# Side-chain replacements in a RuvC minibinder

The target is the Holliday junction nuclease RuvC from Mycobacteriaceae.

Target sequence: MIVAGIDPSLTSTGVAILEHGNPAYLHAVGHGGRDGASYDHRSRRIVSQCRTITGILATWTLDLAVIEGPAYAHANAYTHDGAGLWWGLYSALRARKIPTAVIAPKTRARWATGNGNADKKAVLAAVRTWWPNTTIRNHDIADALALATIGAHHHGDPMPFPTKPRHTLALEAIAWP

Starting binder sequence: IDEDEIESNFFKGGKEYAVIDGVLYRIERDEKGEAKKILVKELPDNELDPAKTKKIVEEYSKK

Here is the predicted structure of the unmutated complex.
Amino acid sequence: MIVAGIDPSLTSTGVAILEHGNPAYLHAVGHGGRDGASYDHRSRRIVSQCRTITGILATWTLDLAVIEGPAYAHANAYTHDGAGLWWGLYSALRARKIPTAVIAPKTRARWATGNGNADKKAVLAAVRTWWPNTTIRNHDIADALALATIGAHHHGDPMPFPTKPRHTLALEAIAWP
Amino acid sequence: IDEDEIESNFFKGGKEYAVIDGVLYRIERDEKGEAKKILVKELPDNELDPAKTKKIVEEYSKK
């Protein structure tokens, strides 16, 4: 199976592709915003990510995309932009009829580490143990790679580690396409 | 090699490729796990798009 993991972020969207349970592509896409940016500049930042990500994803025949669901702790000046990016990416996937699952951040964390409240440092550490000879630059890539790994596991691809009962049980709440 | 400088990674034919500061490298690891980078191609701005970079990786990996 060819599975994409996507963790949307205005500053750094993690993108990972697994081919038959092995990493094929890892990228953190995006850049920081500027205080007082015009709506035109904010729009171009969002569109730039969407074009880059959908463009690279189109170079594979994806069997599944796994996108992390939105989880906003506090509304801020960019809450609207973050929602726009998320819907832009989700809508582009579905416009191409790519089967798409949405996974909550706590589900990703629990699946990767056994702890739904694990921080990004703990998730990064866990993901690096799965592919110790693969460069996994930062937590944004690690989160995307964890999402892709969950999707690959669901489809029965081989895992680089011995799976445990939690790797099946943690998926029961997910609406698979 | 400084892994924090890696912009993107591609994996093809059992080999790792990385874009660092606009340059595509192949990454090799020795028996100690230490990585070194081998120049593949300096990428002009119009080839920094990941879809185009992927094509370059695919062509190079056929060697």

All structures and binding effects described here are computed estimates, and only experiments could confirm them.

1. The variant with N9E and P50A ranks worse than the starting design, its parent. In the binder's first strand, Glu9 keeps the backbone hydrogen bonding to target Leu26 and adds packing on Thr135. In the binder's helix, Pro50 touches target Tyr25, His27, Thr52 and Ile56, whereas the smaller alanine reaches only Ile56. Binder Asp4 also loses its backbone hydrogen bond to target Arg137.

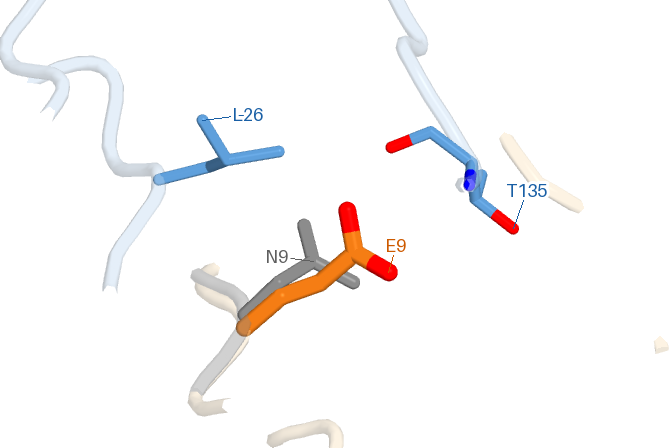
N9E near target Leu26 and Thr135, with the old side chain gray, the new one orange and target residues blue. Dashes in these pictures mark polar contacts in a single prediction; the discussion ignores those that don't recur across predictions.

2. F10L with A51S comes out far behind in the prediction. Leu10 still meets target Tyr25 and adds Trp60, but the binder's helix loosens: Pro50 leaves target Tyr25 and Thr52, and Lys54 leaves Ile56. Position 51 only grazes the target with either residue. An aromatic ring at position 10 may support this packing better than leucine does.

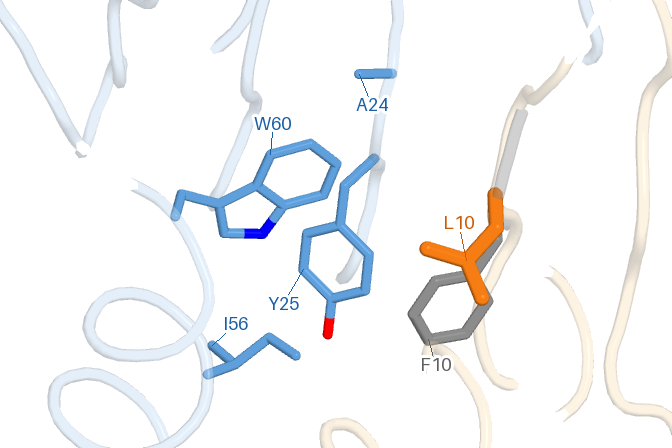
F10L with target Ala24, Tyr25, Ile56 and Trp60.

3. I6R and E7R together are strongly disfavored by the calculation. Binder Ile6, in the N-terminal loop, packs on target Thr135 and makes a backbone hydrogen bond to Arg137; arginine keeps neither contact. Arg7 gains a backbone hydrogen bond to target His27 but lies against Arg137, where the like charges probably repel.

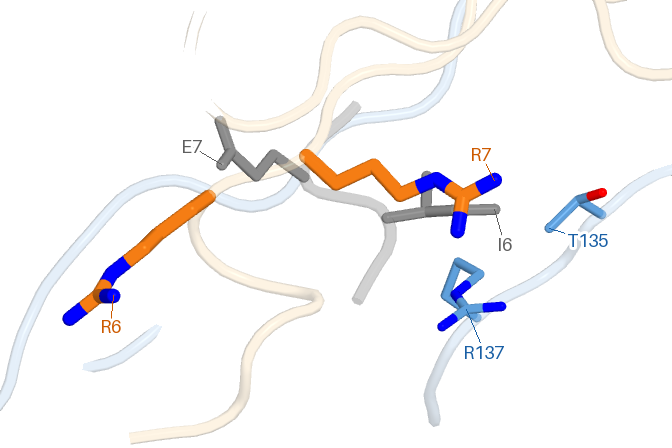
E7R and I6R with target Thr135 and Arg137.

4. For E3K, I6R and E16R, the predicted effect is strongly negative. No reliable binding pose emerges. In the parent, all three binder residues touch target Thr135, Glu16 through a hydrogen bond from the second strand. Making them all positive may be poorly tolerated so near target Arg137.

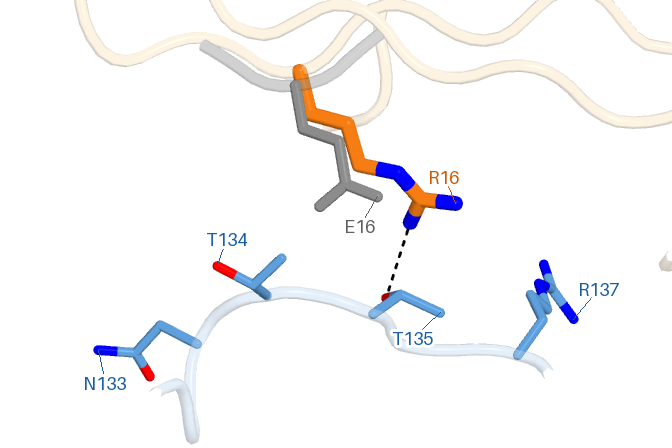
E16R with target Asn133, Thr134, Thr135 and Arg137.

5. The I6G and K54L variant ranks much worse. Binder Lys54 hydrogen-bonds to target Thr59 and packs on Ile56, Thr59 and Trp60, while leucine, which has no polar tip, only brushes Thr59. Gly6 gives up the isoleucine's contacts. The binder shifts, and a new salt bridge from its Glu7 to target Arg137 apparently does not compensate.

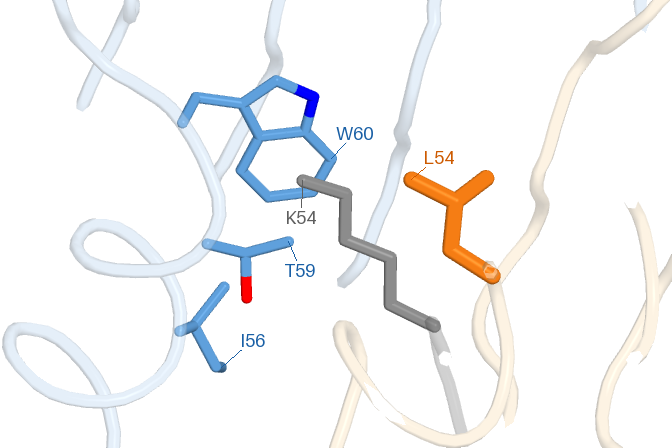
K54L with target Ile56, Thr59 and Trp60.

6. Combining E7V with K54F puts the design far behind. The binder's placement becomes uncertain. Its Glu7 has little contact to lose, whereas phenylalanine cannot reproduce the side-chain hydrogen bonding of Lys54 to target Thr59. Valine's share of the loss is unknown.

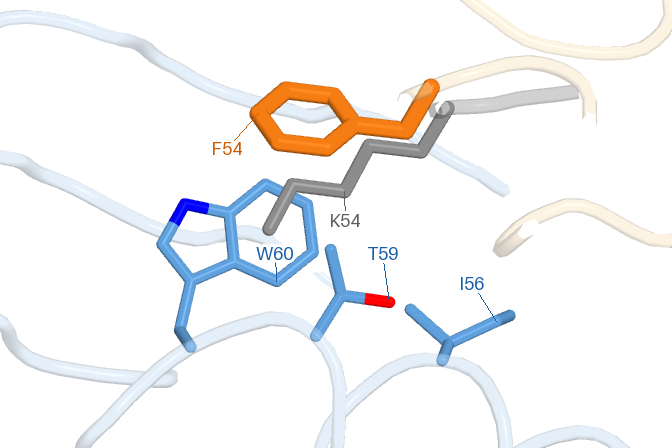
K54F with target Ile56, Thr59 and Trp60.

7. The calculation heavily disfavors E16H with P50H. It finds no dependable pose. Histidine may be unable to mimic the hydrogen bond from binder Glu16 to target Thr135, or may fit poorly where the compact Pro50 sits against target Tyr25 and Ile56.

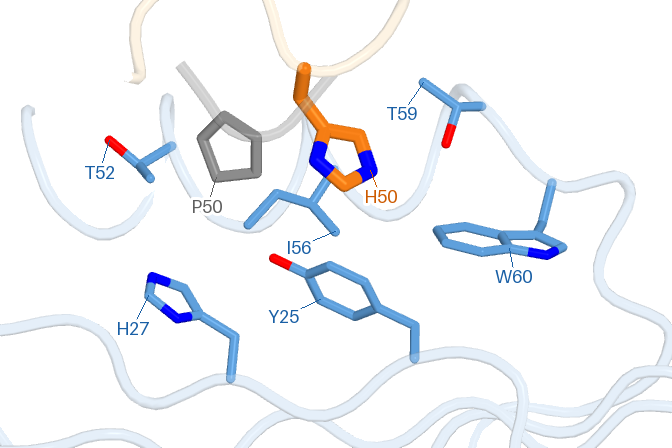
P50H with target Tyr25, His27, Thr52 and Ile56.

8. E7P, F10R and P50R have a large negative predicted effect. The complex cannot be modelled with confidence. Proline removes a backbone hydrogen-bond donor from the binder's first strand, and the arginines put charge where nonpolar residues packed on target Tyr25. Any of these could be responsible.

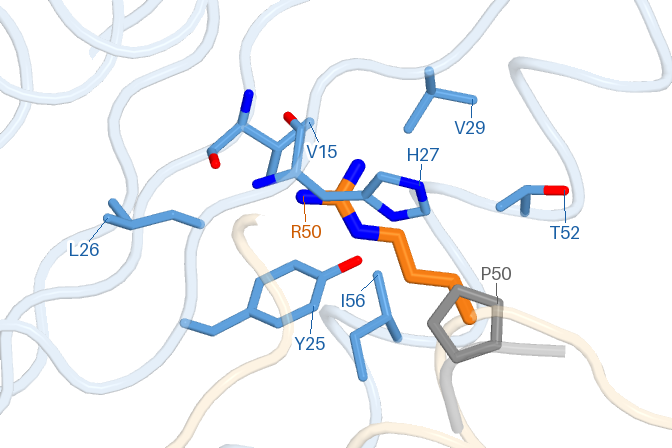
P50R, laid onto the parent's pose, with target Tyr25, His27, Thr52 and Ile56.

9. With D4K and F10Q, the variant ranks far worse. Again there is no trustworthy pose. Lysine reverses the charge of a binder residue beside target Arg137, and glutamine removes the ring that rests on target Tyr25.

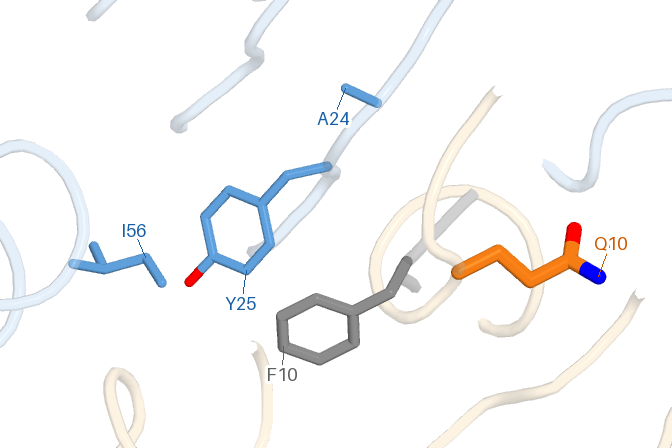
F10Q, laid onto the parent's pose, with target Ala24, Tyr25 and Ile56.

10. E3R, E16N and K54R come out behind in the prediction. Binder Arg54 preserves the hydrogen bonding to target Thr59, though not the packing on Ile56. The shorter Asn16 has no lasting contact with the target, and Arg3 brings its positive charge close to target Arg128. These last two changes may outweigh the conservative one.

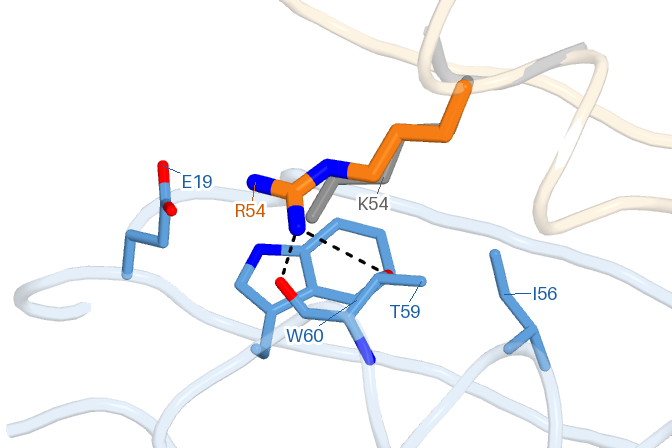
K54R with target Ile56, Thr59 and Trp60.

11. The predicted effect of I1L with P50A is positive, and this variant becomes the parent. Binder position 1 stays clear of the target, and Ala50 again touches only target Ile56. Binder Ser8 gains packing on target Tyr25, and Glu16 adds packing and a hydrogen bond to the backbone of Thr135. Meanwhile binder Asp4, Ile6 and Lys54 lose contact with target Arg137, Thr135 and Ile56, respectively. The smaller Ala50 may let the binder settle differently, and its presence here casts suspicion on N9E in the first variant.

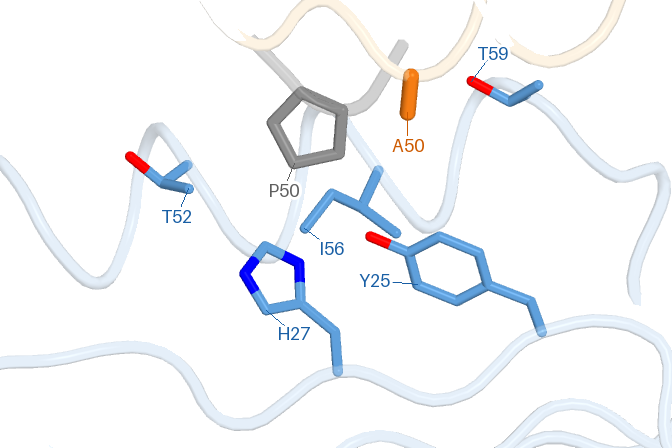
P50A with target Tyr25, His27, Thr52 and Ile56.

12. S8V with E42K ranks better and is carried forward. Like serine, binder Val8 packs on target Tyr25 and His27, while position 42 makes no persistent contact. Binder Glu7 loses a backbone hydrogen bond to target His27. The contacts alone do not explain the gain, although valine suits a strand and offers those rings more nonpolar surface.

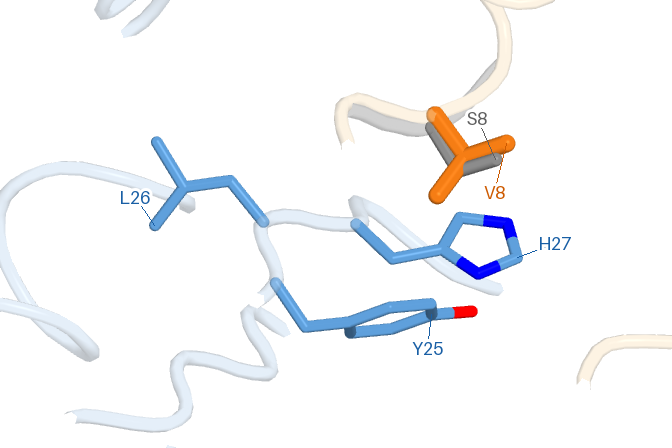
S8V with target Tyr25, Leu26 and His27.

13. V8P and E16S are strongly disfavored by the calculation. Binder Pro8, a poor strand residue, leaves target Tyr25 and His27, and Ser16 loses hold of Thr135. Binder Arg29 also releases target Asn133. A salt bridge forms between binder Lys12 and target Glu19, but seems insufficient to offset these losses.

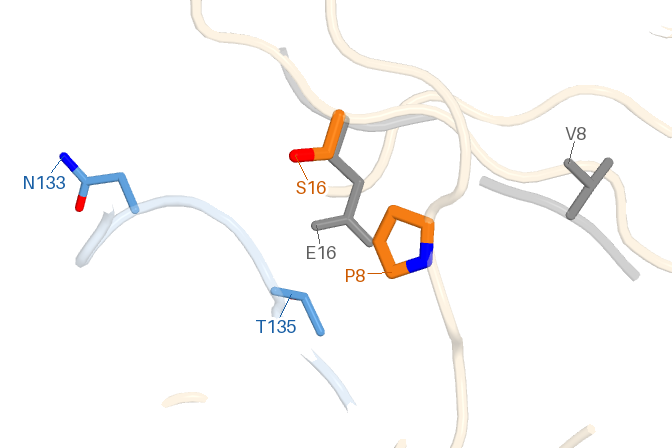
V8P and E16S with target Asn133 and Thr135, the parent laid onto the new pose.

14. The E7D, N9E and D49P variant falls far behind in the prediction. Its pose is unresolved. In the parent, only Asn9 of the three makes a firm contact, pairing with the backbone of target Leu26. Glutamate there is a suspect, but the other replacements could disturb the binder's own shape.

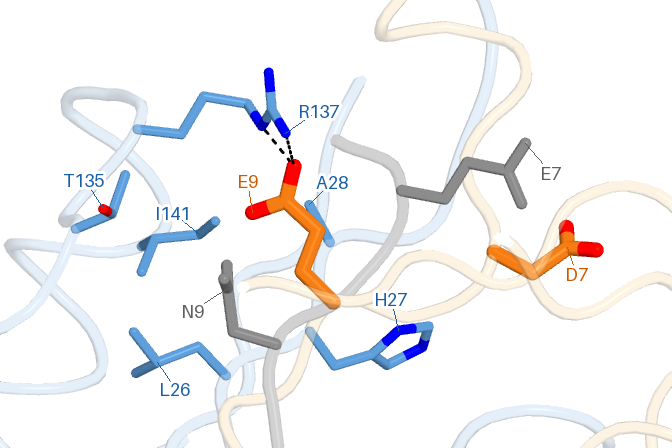
N9E and E7D with target Leu26, His27, Thr135 and Arg137.

15. N9E with K36T also ranks much worse. No convincing complex is found. Binder Lys36, in the fourth strand, has no stable target contact, so the evidence again points toward Glu9, without isolating it.

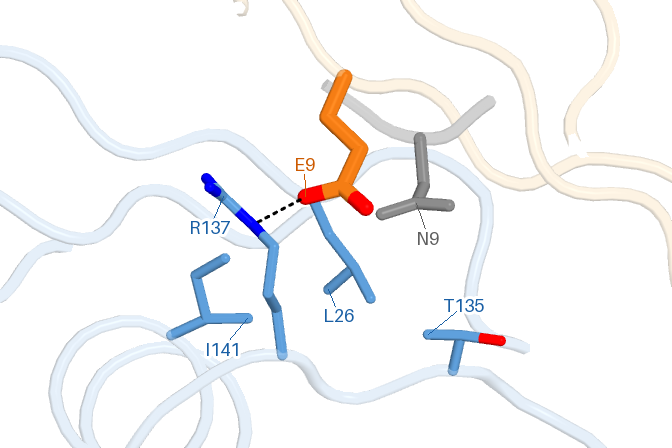
N9E with target Leu26, Thr135, Arg137 and Ile141.

16. For I6R, R29Q and K54H, the predicted effect is sharply negative. The binder has no well-defined position. From its third strand, the parent's Arg29 hydrogen-bonds to target Thr135 and the Asn133 backbone, which the shorter glutamine may not reach. The other replacements alter residues that meet target Arg137, Thr59 and Trp60.

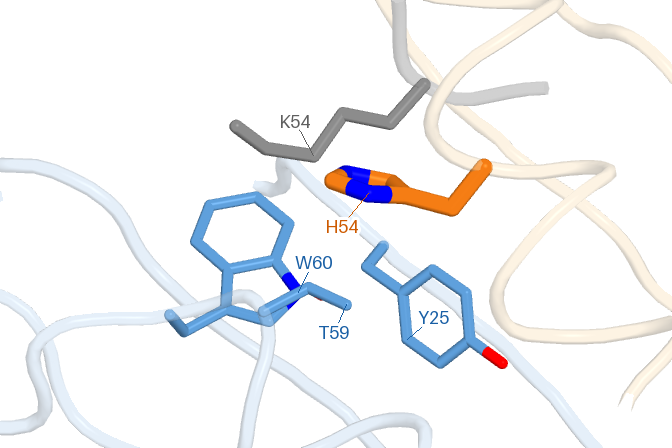
K54H with target Tyr25, Thr59 and Trp60.

17. F11V, E16S and A50I together rank far worse. Binder Val11 keeps the backbone pairing with target Ala24 and the packing on Pro23, Ala24 and Thr134, but loses Leu26. Ser16 retains only a hydrogen bond to the target's Thr135 backbone, and binder Arg29 leaves Asn133. The bulkier Ile50 trades target Ile56 for Tyr25, Thr59 and Trp60. Binder Glu3 gains a salt bridge to target Arg128, but the losses around positions 11 and 16 may matter more.

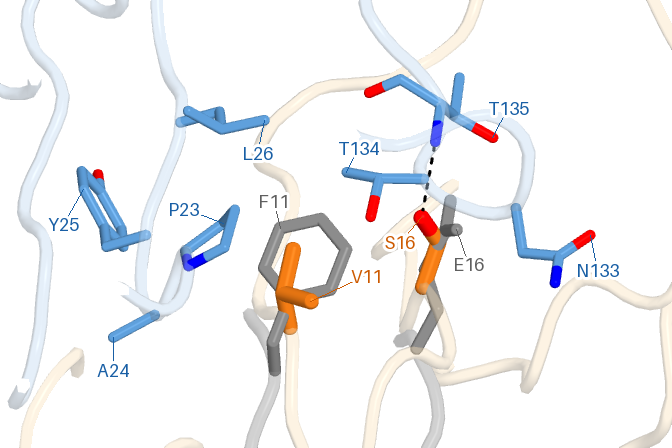
F11V and E16S with target Pro23, Ala24, Leu26, Thr134 and Thr135.

18. E7S, F10Y and L48F come out ahead in the prediction, giving a new parent. Binder Phe48 packs on target His27 from a loop where leucine made no steady contact. Tyr10 keeps a ring on target Tyr25, Ser7 touches the target only lightly, and binder Lys54 regains a hydrogen bond to the Thr59 backbone. The added aromatic packing is a plausible cause, though no single replacement can be credited.

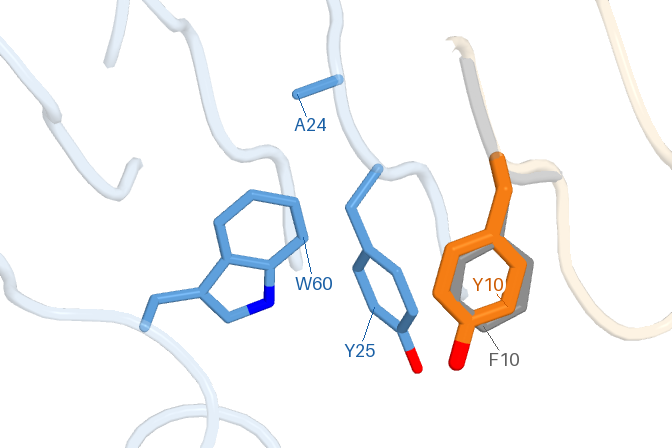
F10Y with target Ala24, Tyr25 and Trp60.

19. The calculation disfavors N9E with Y10F. Binder Glu9 adds packing on target Leu26 and Thr135, and Phe10 adds Trp60. However, binder Glu16 loses its hydrogen bond to the target's Thr135 backbone, and Arg29 leaves Asn133. Glu9 may unsettle these neighbors, although the missing tyrosine hydroxyl could also contribute.

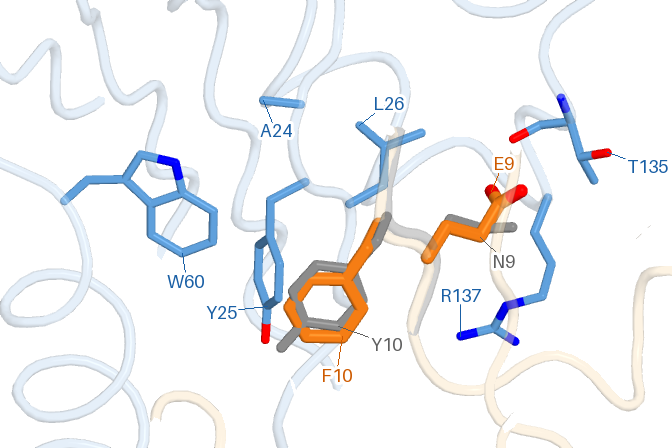
N9E and Y10F with target Tyr25, Leu26, Trp60 and Thr135.

The best design is variant 18, which carries I1L, E7S, S8V, F10Y, E42K, L48F and P50A. It ranks far better than the starting design, and its interface is predicted with confidence.

Final binder sequence: LDEDEISVNYFKGGKEYAVIDGVLYRIERDEKGEAKKILVKKLPDNEFDAAKTKKIVEEYSKK

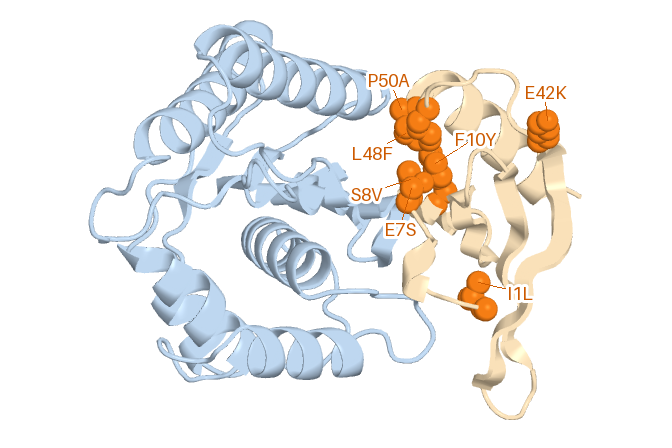
The final complex, with the target pale blue, the binder pale orange and side chains that differ from the start as orange spheres.

The predictions favor a binder whose first strand pairs with target Ala24 and Leu26 through the backbones of Phe11 and Asn9, with a large hydrophobic side chain at position 11. Around target Tyr25 and His27, they favor valine at binder position 8 and aromatic rings at 10 and 48. The target's Asn133 to Thr135 loop is best served by long hydrogen-bonding side chains, binder Glu16 and Arg29. Against the target's helix, a small residue at binder position 50 meets Ile56, and Lys54 meets Thr59 and Trp60.

Because replacements were always combined, the cautions are inferences. The predictions argue against positive charge at binder positions 3, 4, 6 and 7, near target Arg128 and Arg137, and against proline in the first strand. They also disfavor glutamate at 9, nonaromatic residues at 10, bulky residues at 50, and replacing Glu16 or Lys54.